Client: My target is a SiaC family regulatory phosphoprotein domain-containing protein from unclassified Bacteroidota, possibly just one domain of it: MKPLIIEPTFDTPEIVLDKQKGHFSFSGRSMPENPKEFFNPIIEWIDSYMKNPLNETHVIFKLEYFNTVSSRRIMEILEQFSELLNSGNKIKIDWYYEENDLDMKKAGEEFSIIVGIPIETLIVN

My starting binder is this nanobody: QVQLVESGGGSVQPGGSLRLSCVVSGYTSGFHLYGWFRQVPGKGLEWVSGIWSDGDRTYYADSVKGRFTISQDNAKNTVYLQMNSLKPEDTAMYYCAAVEFSDETSSIDIYWGKGTQVTVSS

Structure prediction before any mutation:
Amino acid sequence: MKPLIIEPTFDTPEIVLDKQKGHFSFSGRSMPENPKEFFNPIIEWIDSYMKNPLNETHVIFKLEYFNTVSSRRIMEILEQFSELLNSGNKIKIDWYYEENDLDMKKAGEEFSIIVGIPIETLIVN
Amino acid sequence: QVQLVESGGGSVQPGGSLRLSCVVSGYTSGFHLYGWFRQVPGKGLEWVSGIWSDGDRTYYADSVKGRFTISQDNAKNTVYLQMNSLKPEDTAMYYCAAVEFSDETSSIDIYWGKGTQVTVSS
């Protein structure tokens, strides 16, 4: 399965989805001008991954900012990964926040509640 | 302020049905997602179902899929949970929630109702 690697821009996050290396990360700022065009390949990649996932999947979110449209897509992505719990696979989700960004910490906690999966919130540095 | 008021709880025998209602009132720029949650004494809060406010998609926990149906009537600012084929393990306090996303702080605000009790026993 080919990795999906998207270089960051000021308005879009870095995406690394690599099954062979077991690396799954989302980092930077998310306010894409065309949200469907940006997120659809990501959602499609994850759908394909779910057909034959690793025994353990470790997902890292290290976001500096996301807008409301991105919140919806992040929830969809989290829901896709939550299917691993139903299939007996292991999932670990780490949600990083800057020490002075307690709103970002709260967002990780609220996503965990909304989707019903464990998310660990971790301070950057 | 935002207020969510659940109703429709009660006691029912296994196999029975109940319909929960949640009336949402108060000032806000708009909610993006509504949900139902439940809590059994001695256990944590369990997500049950969600619906996007534009009616685009509905979501269900595996434990209730096929038995429960979430819906909304935006003209009445009301969210519903139709619960069919109820089982003793569905006994819980049921909470309605409204979710607002914010662009300014990348934050998520969840507003909770006070809950309505559902008891399923013979």
């Amino acid at each position: 399965m080919k990795p999906l690697i998207i270089e960051p821009t000021f308005d879009t996050p870095e995406i690394v989805l690599d099954k062979q290396k077991g690396h799954f990360s989302f980092s930077g700022r998310s306010m894409p001008e065309n949200p469907k065009e940006f997120f659809n390949p990501i959602i499609e990649w994850i759908d394909s991954y779910m057909k034959n996932p690793l025994n353990e999947t470790h997902v890292i979110f290290k976001l500096e900012y996301f807008n409301t449209v991105s919140s919806r897509r992040i929830m969809e992505i989290l829901e896709q990964f939550s299917e691993l719990l139903n299939s007996g696979n292991k999932i670990k989700i780490d949600w990083y926040y800057e020490e002075n960004d307690l709103d970002m910490k709260k967002a990780g906690e609220e996503f965990s509640i909304i989707v019903g999966i464990p998310i660990e919130t971790l301070i950057v540095n | 302020q935002v207020q969510l008021v659940e109703s429709g709880g009660g006691s029912v025998q296994p196999g029975g049905s109940l319909r929960l209602s949640c009336v949402v009132s108060g000032y806000t720029s708009g909610f993006h997602l509504y949900g139902w949650f439940r809590q059994v004494p001695g256990k944590g809060l369990e997500w049950v179902s969600g619906i996007w406010s534009d009616g685009d998609r509905t979501y269900y926990a595996d434990s209730v899929k096929g038995r429960f149906t979430i819906s909304q009537d935006n003209a009445k600012n009301t969210v519903y949970l139709q619960m069919n084929s109820l089982k003793p393990e569905d006994t819980a306090m049921y909470y309605c929630a409204a979710v607002e996303f914010s662009d300014e702080t990348s934050s998520i605000d969840i507003y909770w109702g006070k809950g309505t009790q559902v008891t399923v026993s013979s």

Where does it sit?

Consultant: On a mostly helical surface. Numbering each chain sequentially, without an antibody scheme, the binder's CDR1 and CDR2 loops face the target's helix bearing Thr68, Arg72 and Met75. CDR3 reaches that helix, the loop before it, and the helix running through Asp103 to Ile114. Every structure and binding outcome here is a computed prediction, not a measurement.

Client: With that design as the reference, what does valine in place of Ile110 in CDR3 do?

Consultant: It is predicted to impair binding. Isoleucine lies against the target's Glu110, Ile113 and Ile114, while valine, a carbon shorter, reaches only Ile114. The binder's Phe37 also loses the target's Ile113, so thinner hydrophobic packing may be the cost here.

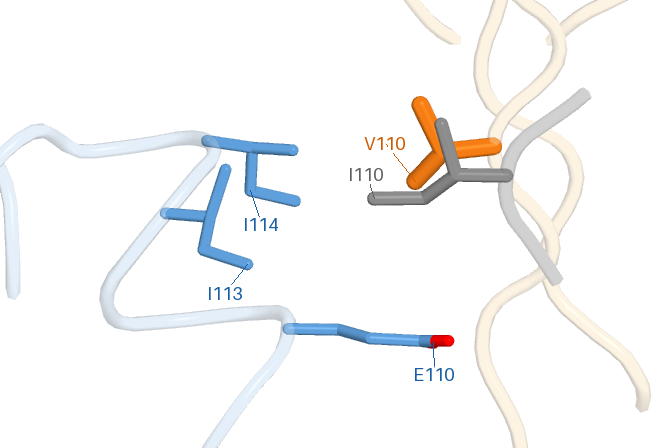
Valine in place of Ile110 beside the target's Glu110, Ile113 and Ile114, with the old side chain gray, the new orange and the target blue. Each close-up shows one of several predicted models, with close polar atoms joined by dashes; the description keeps to bonds found in a majority of the models.

Client: And glycine in place of Ser107?

Consultant: That mutant is expected to be a weaker binder. Serine rests on the target's Asp103, whereas glycine makes no lasting contact and may leave CDR3 too flexible.

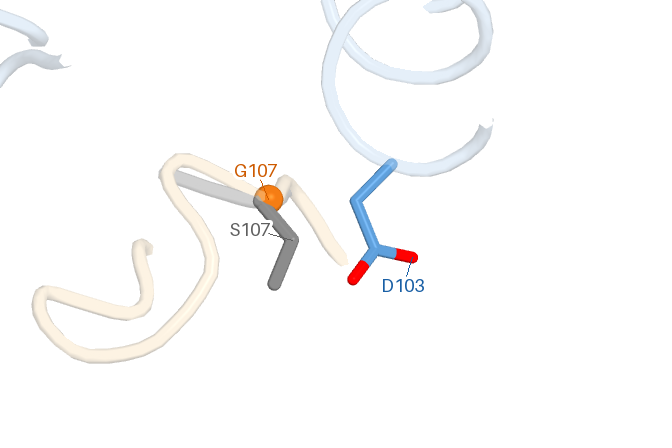
Glycine in place of Ser107, near the target's Asp103.

Client: What about proline in place of Thr105?

Consultant: It is predicted to improve binding and becomes the reference. Both residues touch the target's Asp103, so the contacts don't explain it. Proline restricts the backbone and may hold CDR3 in a suitable shape.

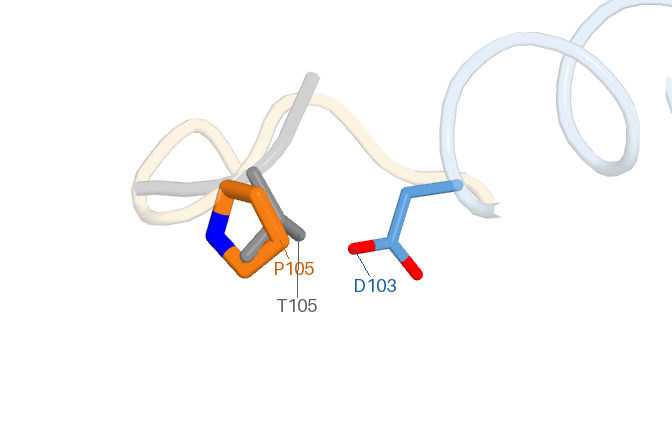
Proline in place of Thr105, near the target's Asp103.

Client: Leucine in place of Phe101, with threonine in place of Ser102?

Consultant: A large predicted loss. Leucine keeps the target's Thr68 and Ser71 and adds Met75, while position 102 only grazes Thr68 either way. However, the binder's Asp54 loses its salt bridge to the target's Arg72, and its Tyr59 and Ile110 each lose a contact. The flat ring may help seat the binder, though two substitutions blur the cause.

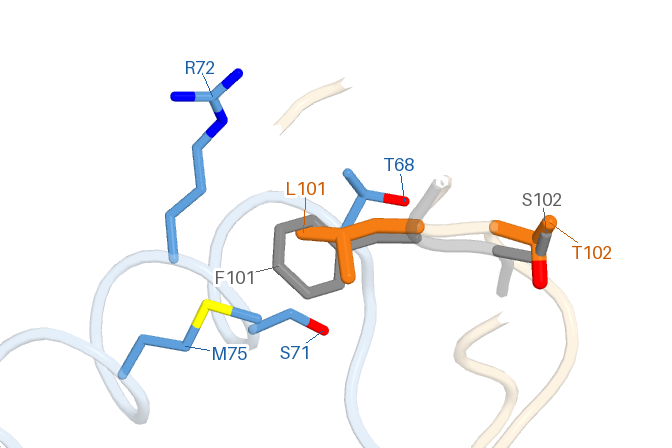
Leucine in place of Phe101 and threonine in place of Ser102, with the target's Thr68, Ser71, Arg72 and Met75.

Client: How about leucine in place of Trp52 and valine in place of Ile108?

Consultant: The pair is predicted to impair binding. In CDR2, tryptophan spans the target's Arg72 and Met75, but leucine touches only Met75. Valine keeps isoleucine's target partners, Ala107, Glu110 and Phe111. That suggests the missing ring matters, although neither substitution is tested alone.

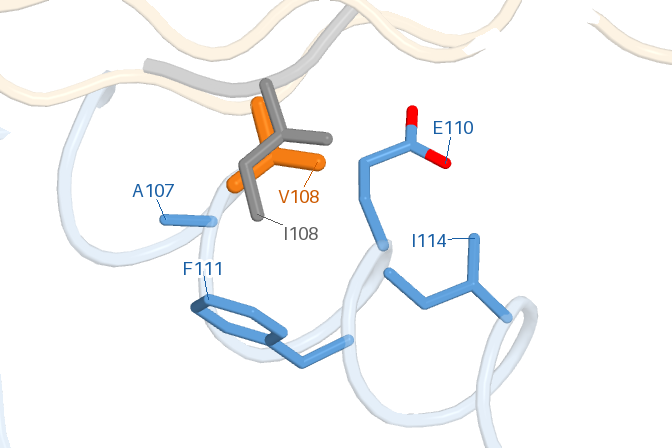
Valine in place of Ile108, with the target's Ala107, Glu110, Phe111 and Ile114.

Client: Aspartate in place of Val99, plus isoleucine in place of Ser106?

Consultant: This is expected to be a much weaker binder, and no reliable bound arrangement emerges. In the reference, Val99 contacts the target's Ile114, and Ser106 hydrogen-bonds to the backbone of the target's Phe66. A charge facing a hydrophobic patch or the missing hydroxyl could each be responsible.

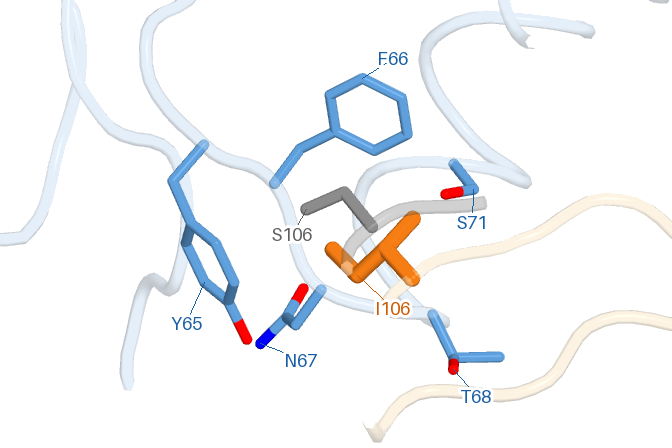
Isoleucine in place of Ser106, with the target's Tyr65, Phe66, Asn67, Thr68 and Ser71.

Client: What does valine in place of Ile110 do now that Pro105 is present?

Consultant: Predicted binding is essentially unchanged, so the reference stands. Valine keeps the target's Glu110 but loses Ile113 and Ile114. A new salt bridge from the binder's Asp56 to the target's Arg72 may compensate.

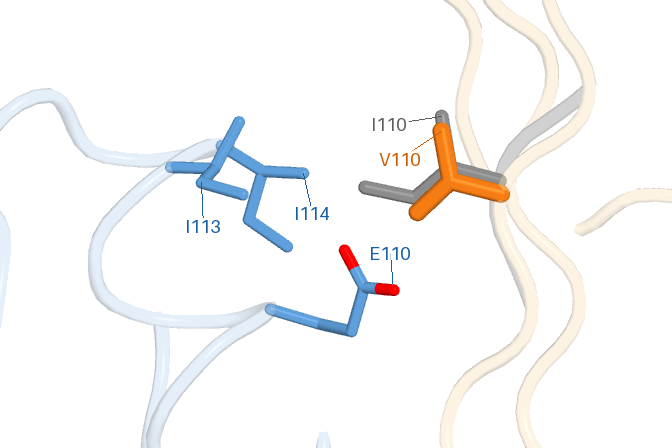
Valine in place of Ile110, with the target's Glu110, Ile113 and Ile114.

Client: And methionine in place of Leu33, with valine in place of Ile108?

Consultant: A predicted gain, and both carry forward into the reference. Position 33 in CDR1 still meets the target's Met75, and position 108 keeps its partners. The binder's Asp56 pairs with the target's Arg72, and Phe101 replaces Tyr59 against the target's Met75. The fit may be subtly better, but neither substitution can be credited alone.

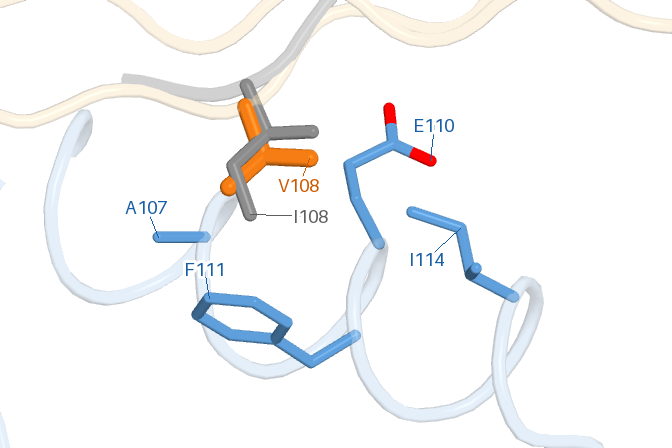
Valine in place of Ile108, with the target's Ala107, Glu110, Phe111 and Ile114.

Client: Tyrosine in place of Phe101?

Consultant: It is predicted to impair binding severely. The ring keeps the target's Thr68, Ser71 and Phe111 but loses Met75, and the binder's Asp56 salt bridge disappears. The added hydroxyl probably fits poorly between the two helices.

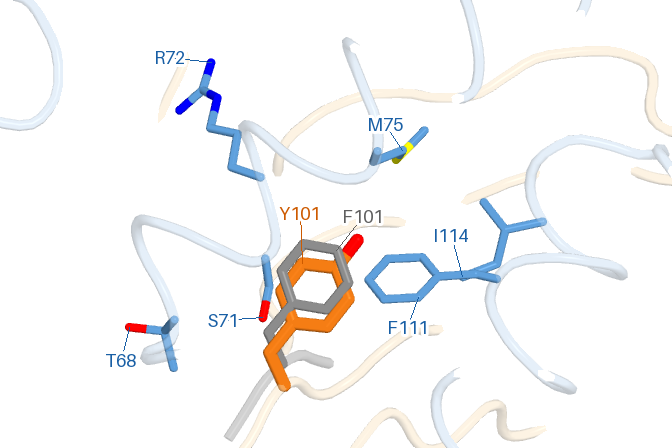
Tyrosine in place of Phe101, with the target's Thr68, Ser71, Arg72, Met75, Phe111 and Ile114.

Client: Tyrosine in place of Met33, and alanine in place of Ser107?

Consultant: This mutant is expected to be a stronger binder and takes over as the reference. Tyrosine touches the target's Ile114 as well as Met75, bridging both helices, though the binder's Phe101 gives up that Met75 contact. Position 107 has no persistent contact before or after. The broad ring is the likelier contributor, but it isn't isolated.

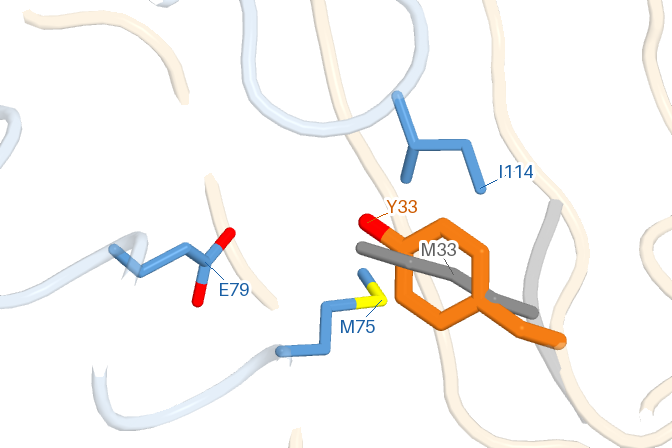
Tyrosine in place of Met33, with the target's Met75, Glu79 and Ile114.

Client: What of phenylalanine in place of Ser29 and leucine in place of Tyr59?

Consultant: No appreciable change is predicted, and neither is kept. Position 29 stays clear of the target, and leucine rests on the target's Glu79 as tyrosine does, so that contact seems not to need a ring.

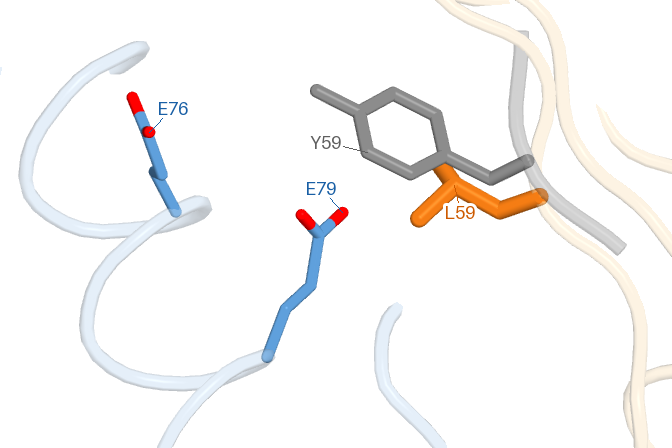
Leucine in place of Tyr59, with the target's Glu76 and Glu79.

Client: Serine in place of Gly30, with valine in place of Ile110?

Consultant: Predicted binding stays about level, leaving the reference as it is. Neither residue at 30 engages the target. Valine loses the target's Ile113 but holds Glu110 and Ile114, and the binder's Glu104 picks up the target's Tyr65.

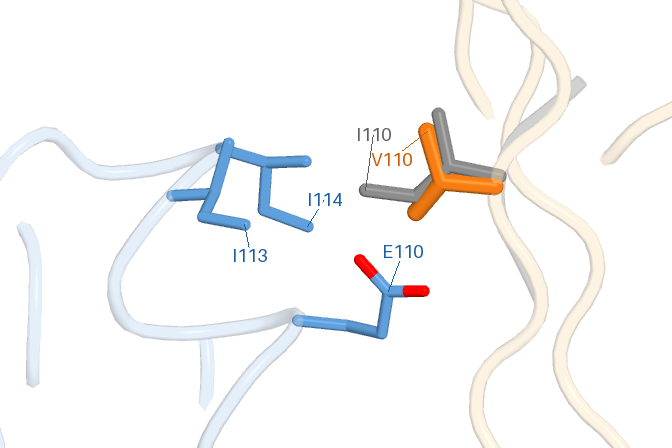
Valine in place of Ile110, with the target's Glu110, Ile113 and Ile114.

Client: Lysine in place of Arg57?

Consultant: The prediction is neutral, so arginine stays. It forms a salt bridge with the target's Glu76 in the starting design but only brushes it in this reference. Lysine makes no regular contact, and there seems little to lose.

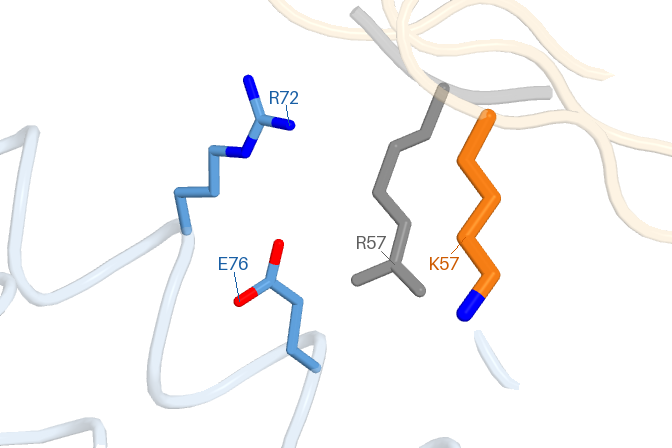
Lysine in place of Arg57, with the target's Arg72 and Glu76.

Client: And phenylalanine in place of Ser29 alongside valine in place of Ile110?

Consultant: This is expected to bind much like the reference, which stays. Position 29 remains out of contact, and valine again gives up only the target's Ile113. That contact appears dispensable in this background.

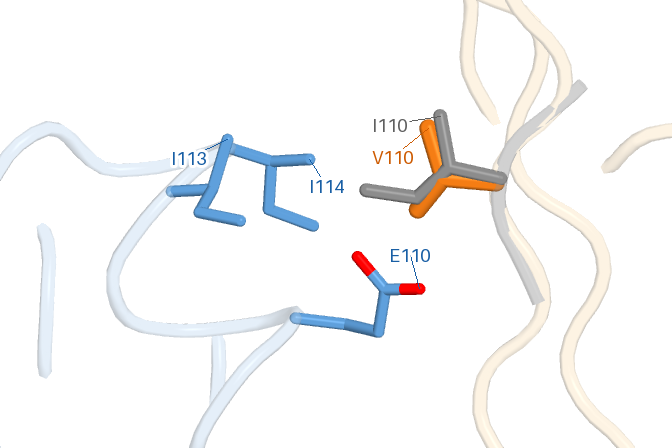
Valine in place of Ile110, with the target's Glu110, Ile113 and Ile114.

Client: What about threonine in place of Pro105 and isoleucine in place of Val108?

Consultant: Restoring those starting residues brings a large predicted loss. Yet threonine adds a hydrogen bond to the target's Asp103, the binder's own Asp103 gains hydrogen bonds to the target's Tyr65 and Thr68, and position 108 keeps its partners. The binder's Phe101 does lose the target's Arg72. Loop shape may outweigh extra hydrogen bonds, consistent with proline's earlier predicted gain, though position 108 could contribute.

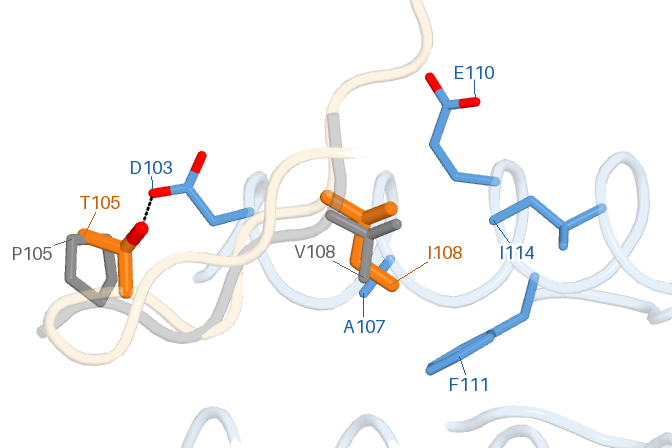
Isoleucine in place of Val108 and threonine in place of Pro105, with the target's Asp103, Ala107, Glu110, Phe111 and Ile114.

Client: Tyrosine in place of Asp54, with asparagine in place of Phe101?

Consultant: They are predicted to impair binding greatly, leaving no dependable model of the complex. Tyrosine cannot make aspartate's salt bridge to the target's Arg72, and small, polar asparagine is unlikely to replace a ring lying against the target's Thr68, Ser71, Arg72 and Phe111. Either could explain it.

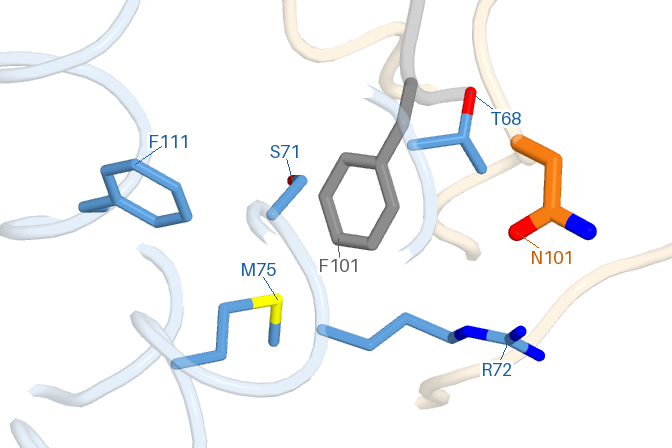
Asparagine in place of Phe101, with the target's Thr68, Ser71, Arg72, Met75 and Phe111.

Client: Tryptophan in place of Phe101?

Consultant: It is expected to make a far weaker binder. Tryptophan trades the target's Arg72 for Met75 and even hydrogen-bonds to its Ser71. With tyrosine, leucine and asparagine also faring badly, the last two in pairs, this spot seems to suit phenylalanine's particular size and nonpolar shape.

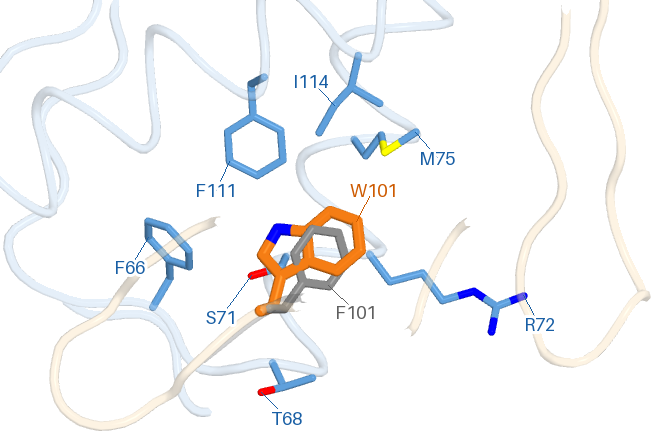
Tryptophan in place of Phe101, with the target's Phe66, Thr68, Ser71, Arg72, Met75, Phe111 and Ile114.

Client: Which design comes out best overall?

Consultant: The one carrying Tyr33, Pro105, Ala107 and Val108. It is predicted to bind far better than the start, with a confidently modelled interface: QVQLVESGGGSVQPGGSLRLSCVVSGYTSGFHYYGWFRQVPGKGLEWVSGIWSDGDRTYYADSVKGRFTISQDNAKNTVYLQMNSLKPEDTAMYYCAAVEFSDEPSAVDIYWGKGTQVTVSS

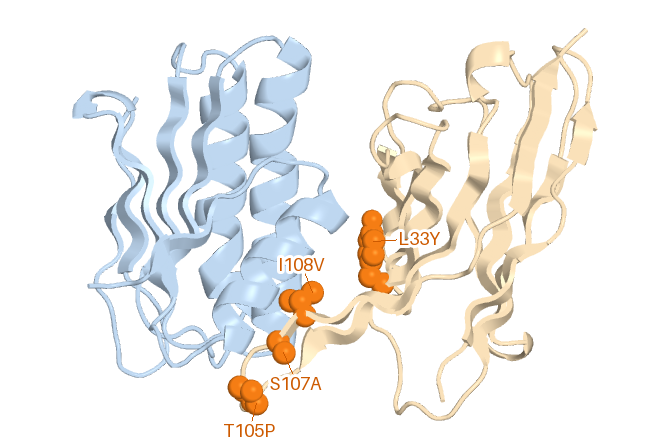
The whole final complex, target pale blue and binder pale orange, with side chains that differ from the start as orange spheres.

Client: So what does this target want from a binder?

Consultant: The predictions favor nonpolar cover across both helices and a firmly shaped CDR3. The clearest preferences are for the binder's Phe101, against the target's Thr68, Ser71, Arg72 and Phe111, and for proline at 105.

Paired substitutions give less certain support for a broad ring at 33 spanning the target's Met75 and Ile114, tryptophan at 52 and an acid at 54 by its Arg72, and serine at 106 for its Phe66 backbone. Branched hydrophobic side chains at 99, 108 and 110 suit the target's helix ending near Ile114, with isoleucine the safer choice at 110. The binder's positions 29, 30, 57 and 59 tolerate the substitutions tried.

The predictions argue against replacing Phe101, putting glycine at 107 and, tentatively, placing a charge at 99. Extra hydrogen bonds alone are no sign of better predicted binding here.